Q: The target is a DUF4367 domain-containing protein from Clostridiaceae: MKKNASILLLIALAFTLLACKKDIPEAAYMDFITQLEEMNFSVNAEVTDKDILQGERRWLTVNETEHITVYLYDSGSSMEKDASNIDEGGTGYHNGNDSVEISWVSYPHFYKTDNIIILYVGEDETMIHALEDILGDQFAGYQG

The starting binder is a nanobody: EVQLVESGGGLVQAGGSLRLSCVASGIGNGPLYMAWYRQPPGNERDWVATIYGDAIQYADSVKGRFTVSRDNAKNTLYLQMNSLEPEDTATYYCWDFYPIIWGQGTLVTVSS

Folding the sequences together gives this model.
């Protein structure tokens, strides 16, 4: 007995091509939010306009009082390139032939993983400890 | 509806300090995108400082002397002005981006 599987294979291929879309991977970002919620932080997240960093920006309000910014990139390589533009102290951004000096309302703490950069500007030790547990050491900012 | 009300202006001698306040009402939950501008007598408005989320940028002429801060509970943006100079004399305006709106201004006069 002969099996005719060729027609089904062509239909499946056409369907996958139609599902293709341009996107930013969100798995690392959603995992980060999930880990914060598992630690009993309440998180409200909004998409917002870009700032000086090149990643797509999310503005998180955590426990109604603290703010975290997440920058999403199309790849880990794109993320690492933009992260390298931030100086060690987190107060300079060097893109192209000019430098931008940044002042912060409090102490900046920069973390990175996968395709995202996470910025916490603040002094809350509970928040800093939680971020270190999820993300490891900060790569820039106040080392306190 | 967003409204901005500045206060804290006045007369001060050179070397002195003032703190300006901008009380904002109707502000949404996203990151602040606000600025301070000033208009010296007979001149155009000049940019002083911008806050966008947690990041602040200053004009070179005020860097190190002026500090922006905020109080989210009071929906208030502050401009702390130290080491004031006669050229800091201006009407100071608060500005918001979401929506684009100006406050009415508060006058600062710095005498020598």
């Amino acid at each position: 007995m002969k099996k005719n599987a060729s027609i089904l294979l062509l239909i499946a291929l056409a369907f996958t091509l139609l599902a293709c879309k341009k996107d930013i991977p969100e798995a690392a970002y959603m995992d980060f939010i999930t880990q914060l919620e598992e630690m009993n932080f309440s998180v409200n997240a909004e998409v917002t306009d870009k700032d000086i960093l090149q990643g797509e920006r999310r503005w998180l309000t955590v426990n109604e009082t603290e703010h975290i910014t997440v920058y999403l990139y199309d790849s880990g390589s794109s993320m690492e390139k933009d992260a390298s533009n931030i100086d060690e102290g987190g107060t300079g951004y060097h893109n192209g032939n000019d430098s931008v000096e940044i002042s912060w309302v409090s102490y900046p703490h920069f973390y990175k993983t996968d395709n995202i950069i996470i910025l916490y500007v603040g002094e809350d030790e509970t928040m800093i400890h939680a971020l270190e547990d999820i993300l490891g050491d900060q790569f820039a900012g106040y080392q306190g | 509806e967003v409204q901005l009300v500045e206060s804290g202006g006045g007369l001060v001698q050179a070397g002195g300090s003032l703190r300006l306040s901008c009380v904002a009402s109707g502000i949404g939950n996203g990151p602040l995108y606000m600025a301070w501008y000033r208009q010296p007598p007979g001149n155009e408005r000049d940019w002083v400082a911008t806050i966008y989320g947690d990041a602040i940028q200053y004009a070179d002429s005020v860097k190190g002397r002026f500090t922006v801060s905020r109080d989210n509970a009071k929906n208030t943006l502050y401009l702390q002005m130290n080491s004031l100079e006669p050229e800091d004399t201006a009407t100071y305006y608060c500005w918001d981006f979401y929506p684009i709106i100006w406050g009415q201004g508060t006058l600062v006069t710095v005498s020598s």

Where do they meet?

A: Numbered sequentially along each chain, without an antibody scheme, the binder's CDR2 pairs its backbone with target Ser103 and Val105 and also reaches Asp49, Asp51 and Arg57. CDR1 rests against target Thr48 and Trp59. All structures, and the effect of every mutation, come from computational prediction rather than measurement.

Q: With the starting design as the reference, what does D54N do?

A: Binder Asp54, in CDR2, lies against target Trp59, Val105 and Val121. The mutation is predicted to be harmful. Asn54 keeps the backbone hydrogen bond to Val105 but loses the Trp59 contact, which may explain the cost.

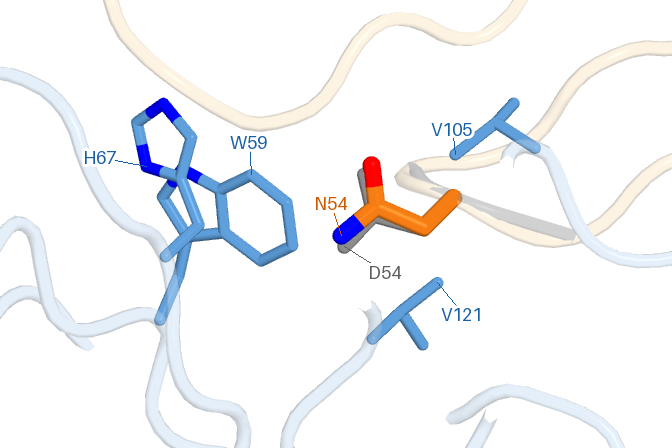
D54N is shown near target Trp59, Val105 and Val121, with the old side chain gray, the new one orange and the target's residues blue. In every panel, a dashed line is a polar contact in that particular model; a bond that most other predictions lack is treated as absent in the text.

Q: What about G53P/I56V?

A: In CDR2, Gly53 grazes target Arg57 and Trp59, while Ile56 contacts target Ser103 and Val105. The pair scores far below the reference. No reliable pose emerges; proline may distort the loop, but the trial cannot separate the two mutations.

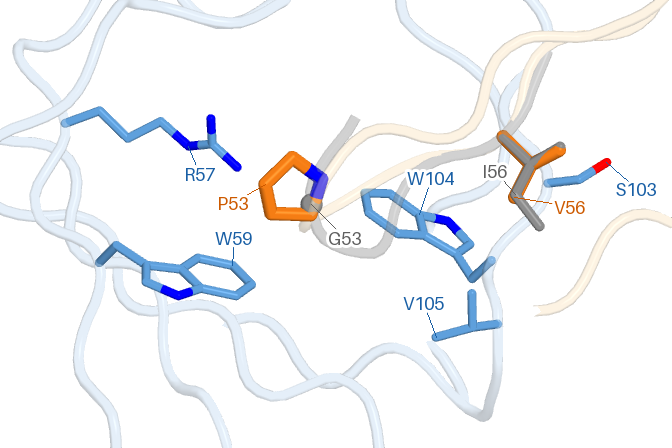
G53P/I56V is overlaid on the earlier pose, near target Arg57, Trp59, Ser103 and Val105.

Q: How does I51F fare?

A: Binder Ile51, in CDR2, only brushes target Val105. Predicted binding is much weaker. The complex cannot be placed with confidence, perhaps because the ring does not fit at the base of the loop.

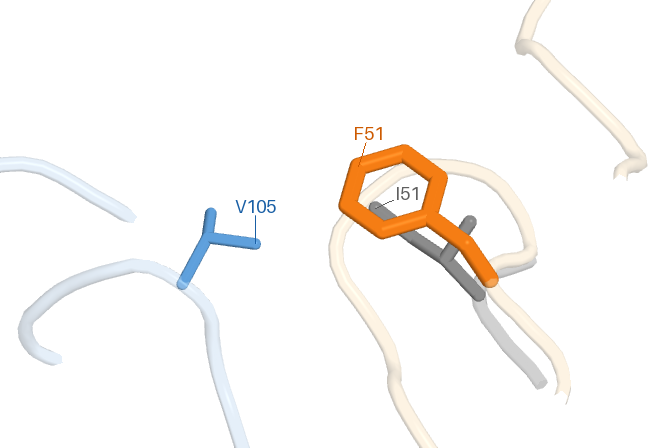
I51F is shown beside target Val105.

Q: And I56A?

A: Binder Ile56 leans on target Ser103 and Val105, and this mutation is expected to reduce affinity. Ala56 retains only the backbone bond to Ser103, the pose shifts, and binder Tyr52 loses contacts. Backbone pairing here seems to need support from side-chain packing.

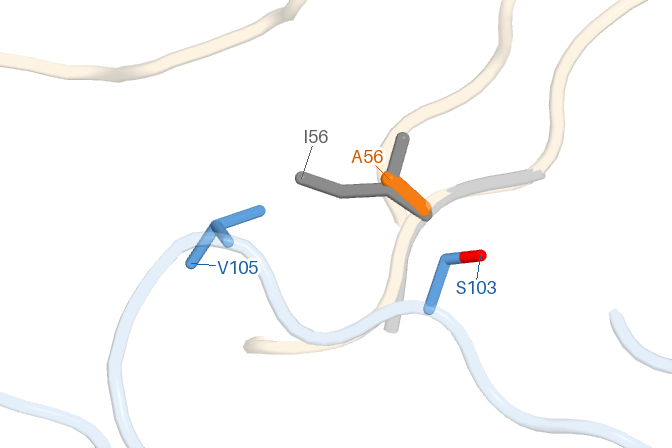
I56A is shown with target Ser103 and Val105.

Q: What happens with A55M?

A: Binder Ala55, in CDR2, touches target Trp104. The predicted effect is positive, and this variant becomes the reference. Met55 reaches target Asp51, Ile52 and Ile102 as well as Trp104, so its long, flexible side chain probably fills a largely hydrophobic space that alanine leaves open.

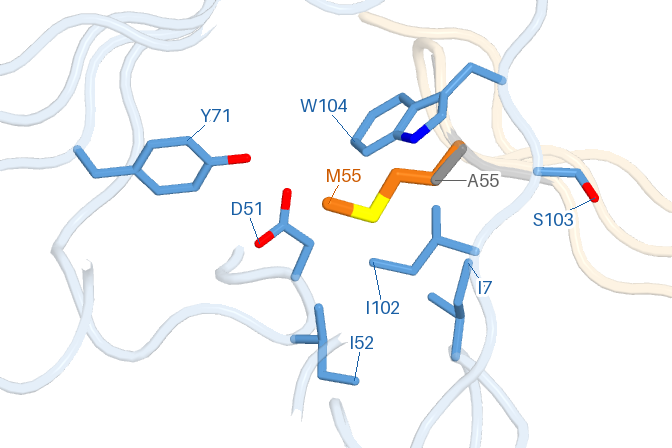
A55M is shown among target Asp51, Ile52, Ile102 and Trp104.

Q: What does D54E do on that background?

A: Binder Asp54 now sits against target Trp59, Trp104, Val105 and Val121. The variant scores below the reference. Glu54 keeps all those partners and the backbone bond, so the contacts do not explain the drop.

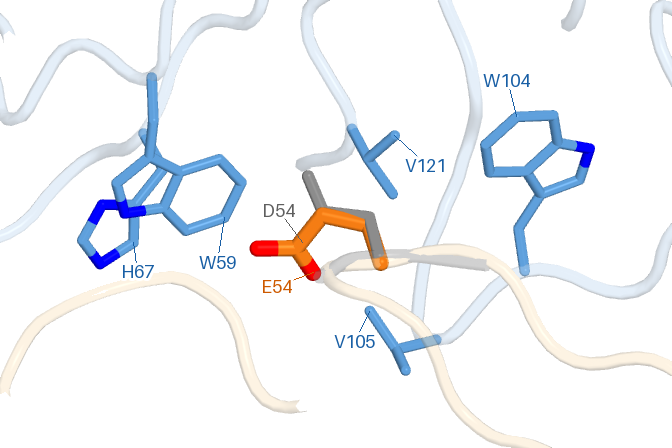
D54E is shown with target Trp59, Trp104, Val105 and Val121.

Q: And the combination G30R/D54E?

A: Gly30, in CDR1, lightly touches target Glu46 and Trp59, and binder Asp54 sits as before. Predicted binding is weaker. Arg30 only skims Trp59, and Glu54 lacks the Trp104 contact. Given the previous trial, D54E could account for the loss.

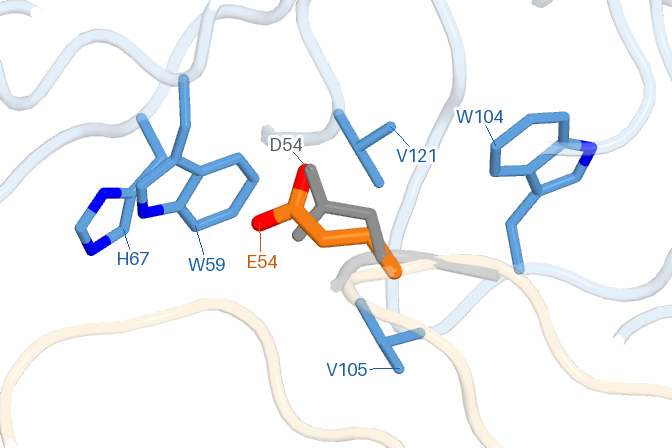
D54E, from G30R/D54E, is shown near target Trp59, Val105 and Val121.

Q: What comes of L32D/I56L?

A: Leu32, in CDR1, has no consistent target partner, and binder Ile56 meets target Ser103 and Val105. The pair is predicted to be helpful and is carried forward. In a shifted pose, Leu56 adds target Trp104 and binder Ile51 settles against Val105, while Asp32 makes no lasting contact. Better CDR2 packing is a plausible reason, though neither mutation is tested alone.

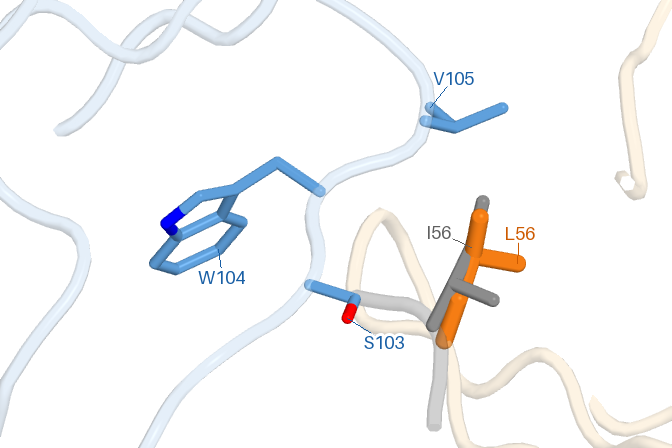
I56L is shown with target Ser103, Trp104 and Val105.

Q: How about P31H/Y33L?

A: In CDR1, Pro31 rests on target Thr48 and Trp59, and Tyr33 on target Leu9. The predicted effect is strongly negative. The pose moves and neither new residue holds a contact, suggesting that CDR1 loses its footing through one or both changes.

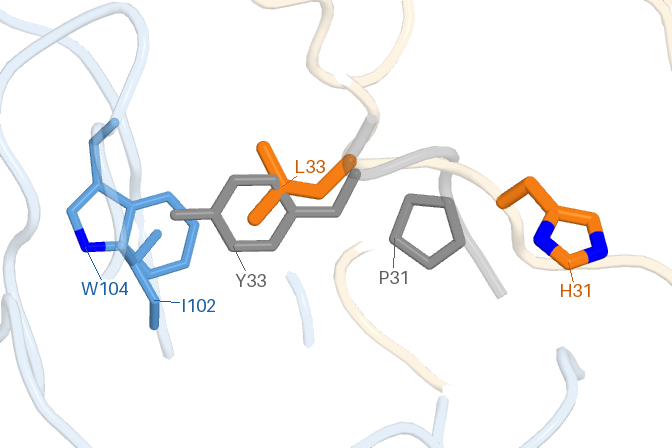
P31H/Y33L is shown with target Ile102 and Trp104, the old binder overlaid on the new pose.

Q: What does G30E/L56Y do?

A: The backbone of binder Gly30 hydrogen-bonds to target Glu46, and binder Leu56 lies along target Ser103, Trp104 and Val105. This pair is expected to reduce affinity sharply. There is no dependable pose to inspect. Glutamate might repel Glu46, or tyrosine might be too bulky beside the paired backbones.

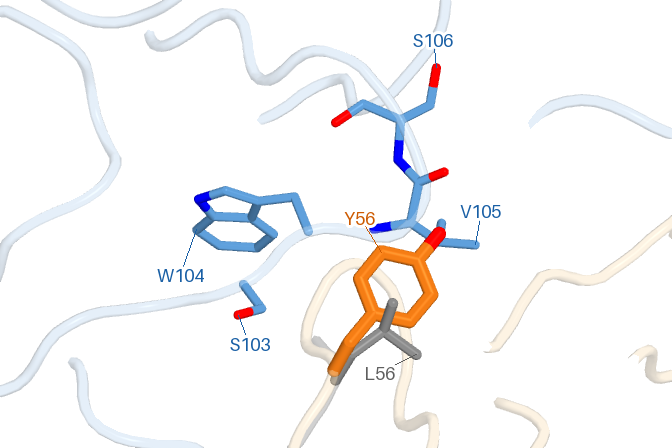
L56Y is overlaid on the earlier pose, beside target Ser103, Trp104 and Val105.

Q: And Y52I/F97K?

A: Binder Tyr52 hydrogen-bonds to target Arg57 and the Asp49 backbone, and presses against Asp51. Phe97, in CDR3, touches target Leu13. The variant scores above the reference and replaces it. Binder Ile52 makes only glancing contact, but Lys97 forms a salt bridge with Asp49. Binder Asp32 also gains a hydrogen bond to target Thr48, and binder Tyr98 packs against Asp49. Charge pairing with this acidic loop may outweigh the lost tyrosine bonds, although the credit cannot be divided.

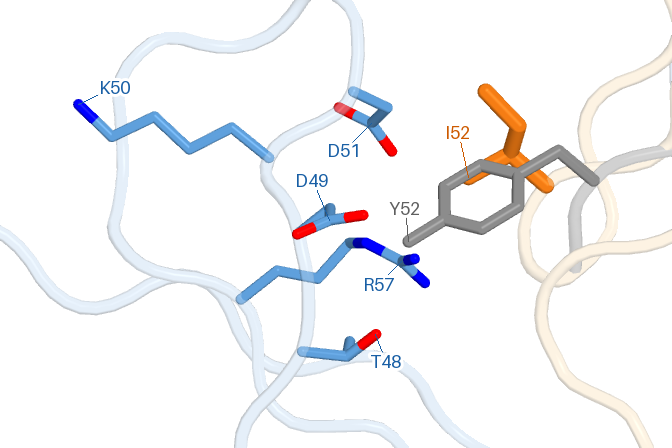
Y52I is shown near target Asp49, Asp51 and Arg57.

Q: What follows from Y33D/L56V?

A: Binder Tyr33 now just grazes target Asp49, while binder Leu56 covers target Ser103 through Val105. The mutations are predicted to be harmful together. Asp33 forms a salt bridge with target Arg57 but sits near the like-charged Asp49, and binder Asp32 loses target Thr48. Val56 touches only Ser103. Repulsion and reduced packing could both contribute.

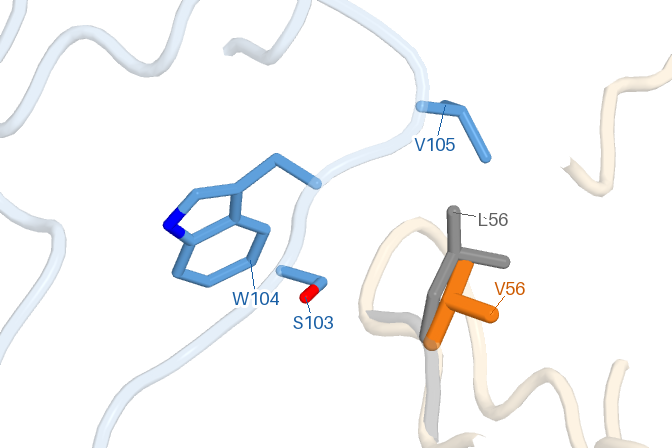
L56V is shown with target Ser103, Trp104 and Val105.

Q: How does D32M/M55L compare?

A: Binder Asp32 hydrogen-bonds to target Thr48, touches Trp59 and forms a salt bridge with Arg57. Binder Met55 nestles among target Asp51, Ile52, Ile102 and Trp104. The variant scores far below the reference. Leu55 keeps the same partners, whereas Met32 has no stable ones and binder Asn72 lets go of target Thr65. Losing Asp32's polar contacts seems the likelier cause, without clearing M55L.

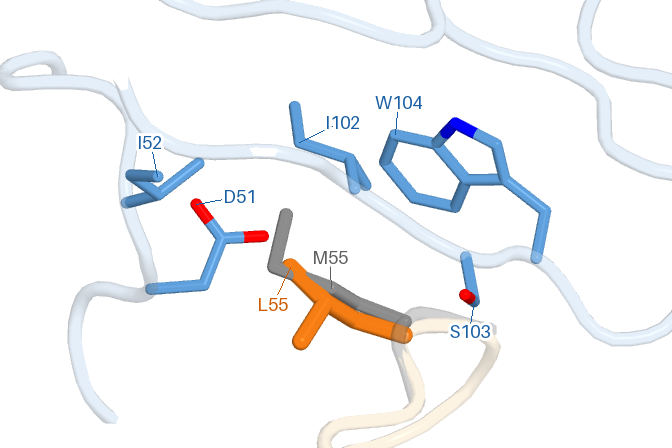
M55L is shown among target Asp51, Ile52, Ile102 and Trp104.

Q: What about G28T/D54E?

A: Gly28, in CDR1, has no regular target contact, and binder Asp54 meets target Trp59, Val105 and Val121. The predicted effect is negative. Thr28 finds no partner, Glu54 keeps the old ones, and binder Asn29 gains a hydrogen bond to target Thr61. The contacts offer no explanation, but the result matches the other D54E trials.

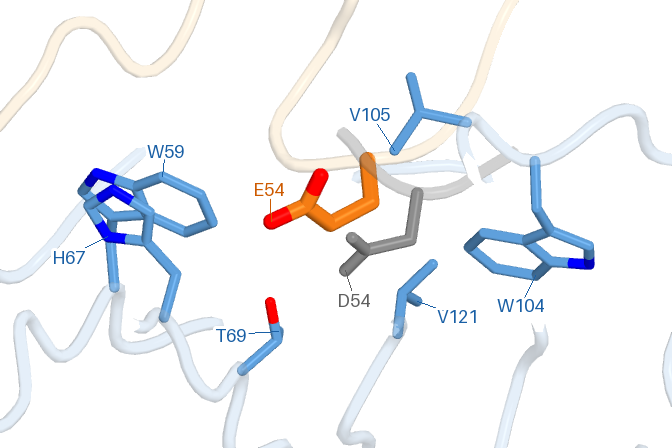
D54E, from G28T/D54E, is shown near target Trp59, Val105 and Val121.

Q: What does G53D do?

A: Binder Gly53 makes only faint contact with target Arg57 and Trp59. Predicted binding is weaker. Asp53 packs against Trp59 and forms a salt bridge with Arg57, but the pose shifts and binder Asp32 loses both Arg57 and Thr48. The new bridge apparently displaces a better arrangement.

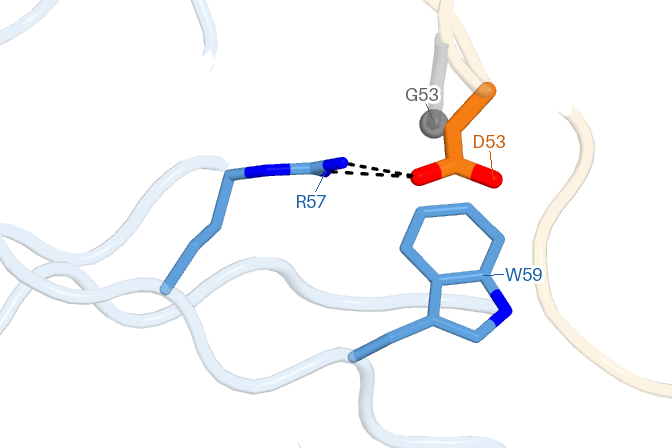
G53D is shown beside target Arg57 and Trp59.

Q: And G30R/Q57L?

A: Binder Gly30 brushes target Trp59, and Gln57, in CDR2, has no persistent contact. The pair is predicted to be harmless, scoring about level with the reference, which stays. Leu57 reaches target Ile102, and Arg30 skims target Glu46. As the pose shifts, binder Pro31 gains packing while Asp32 loses its polar contacts, so gains and losses may cancel.

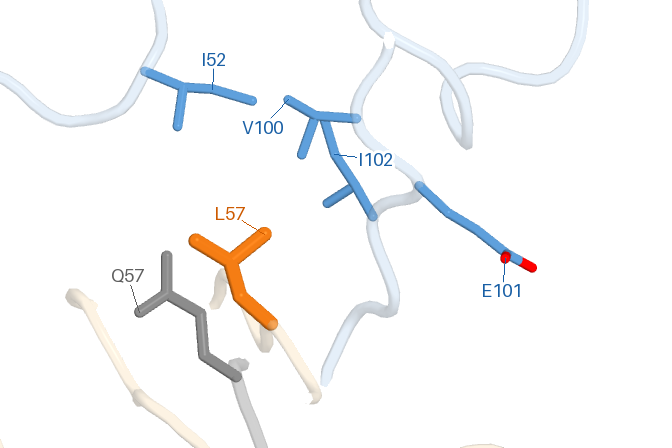
Q57L is shown near target Ile52, Glu101 and Ile102.

Q: Which design comes out best overall?

A: The one carrying L32D/Y52I/A55M/I56L/F97K, which scores far above the start and has a confidently predicted interface: EVQLVESGGGLVQAGGSLRLSCVASGIGNGPDYMAWYRQPPGNERDWVATIIGDMLQYADSVKGRFTVSRDNAKNTLYLQMNSLEPEDTATYYCWDKYPIIWGQGTLVTVSS

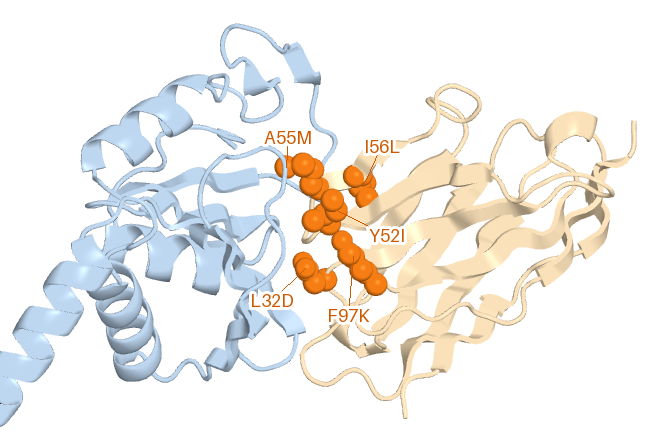
The whole final complex is shown with the target pale blue, the binder pale orange and the side chains that differ from the start as orange spheres.

Q: What does this target want from a binder?

A: The predictions favor a CDR2 whose backbone pairs with target Ser103 and Val105. Within it, they prefer aspartate at 54 over asparagine or glutamate, a long hydrophobic side chain such as methionine at 55, and, on evidence from paired mutations, leucine at 56.

Around that core they favor complementary charges: binder Asp32 facing target Thr48 and Arg57, and binder Lys97, introduced alongside Ile52, facing target Asp49. Binder Asn29, Asn72 and Tyr98 add modelled hydrogen bonds but are never varied.

They disfavor phenylalanine at binder position 51, aspartate in place of Gly53 and alanine at 56. Less certainly, because the mutations come in pairs, they also disfavor proline at 53, valine or tyrosine at 56, and replacing Pro31, Asp32 or Tyr33.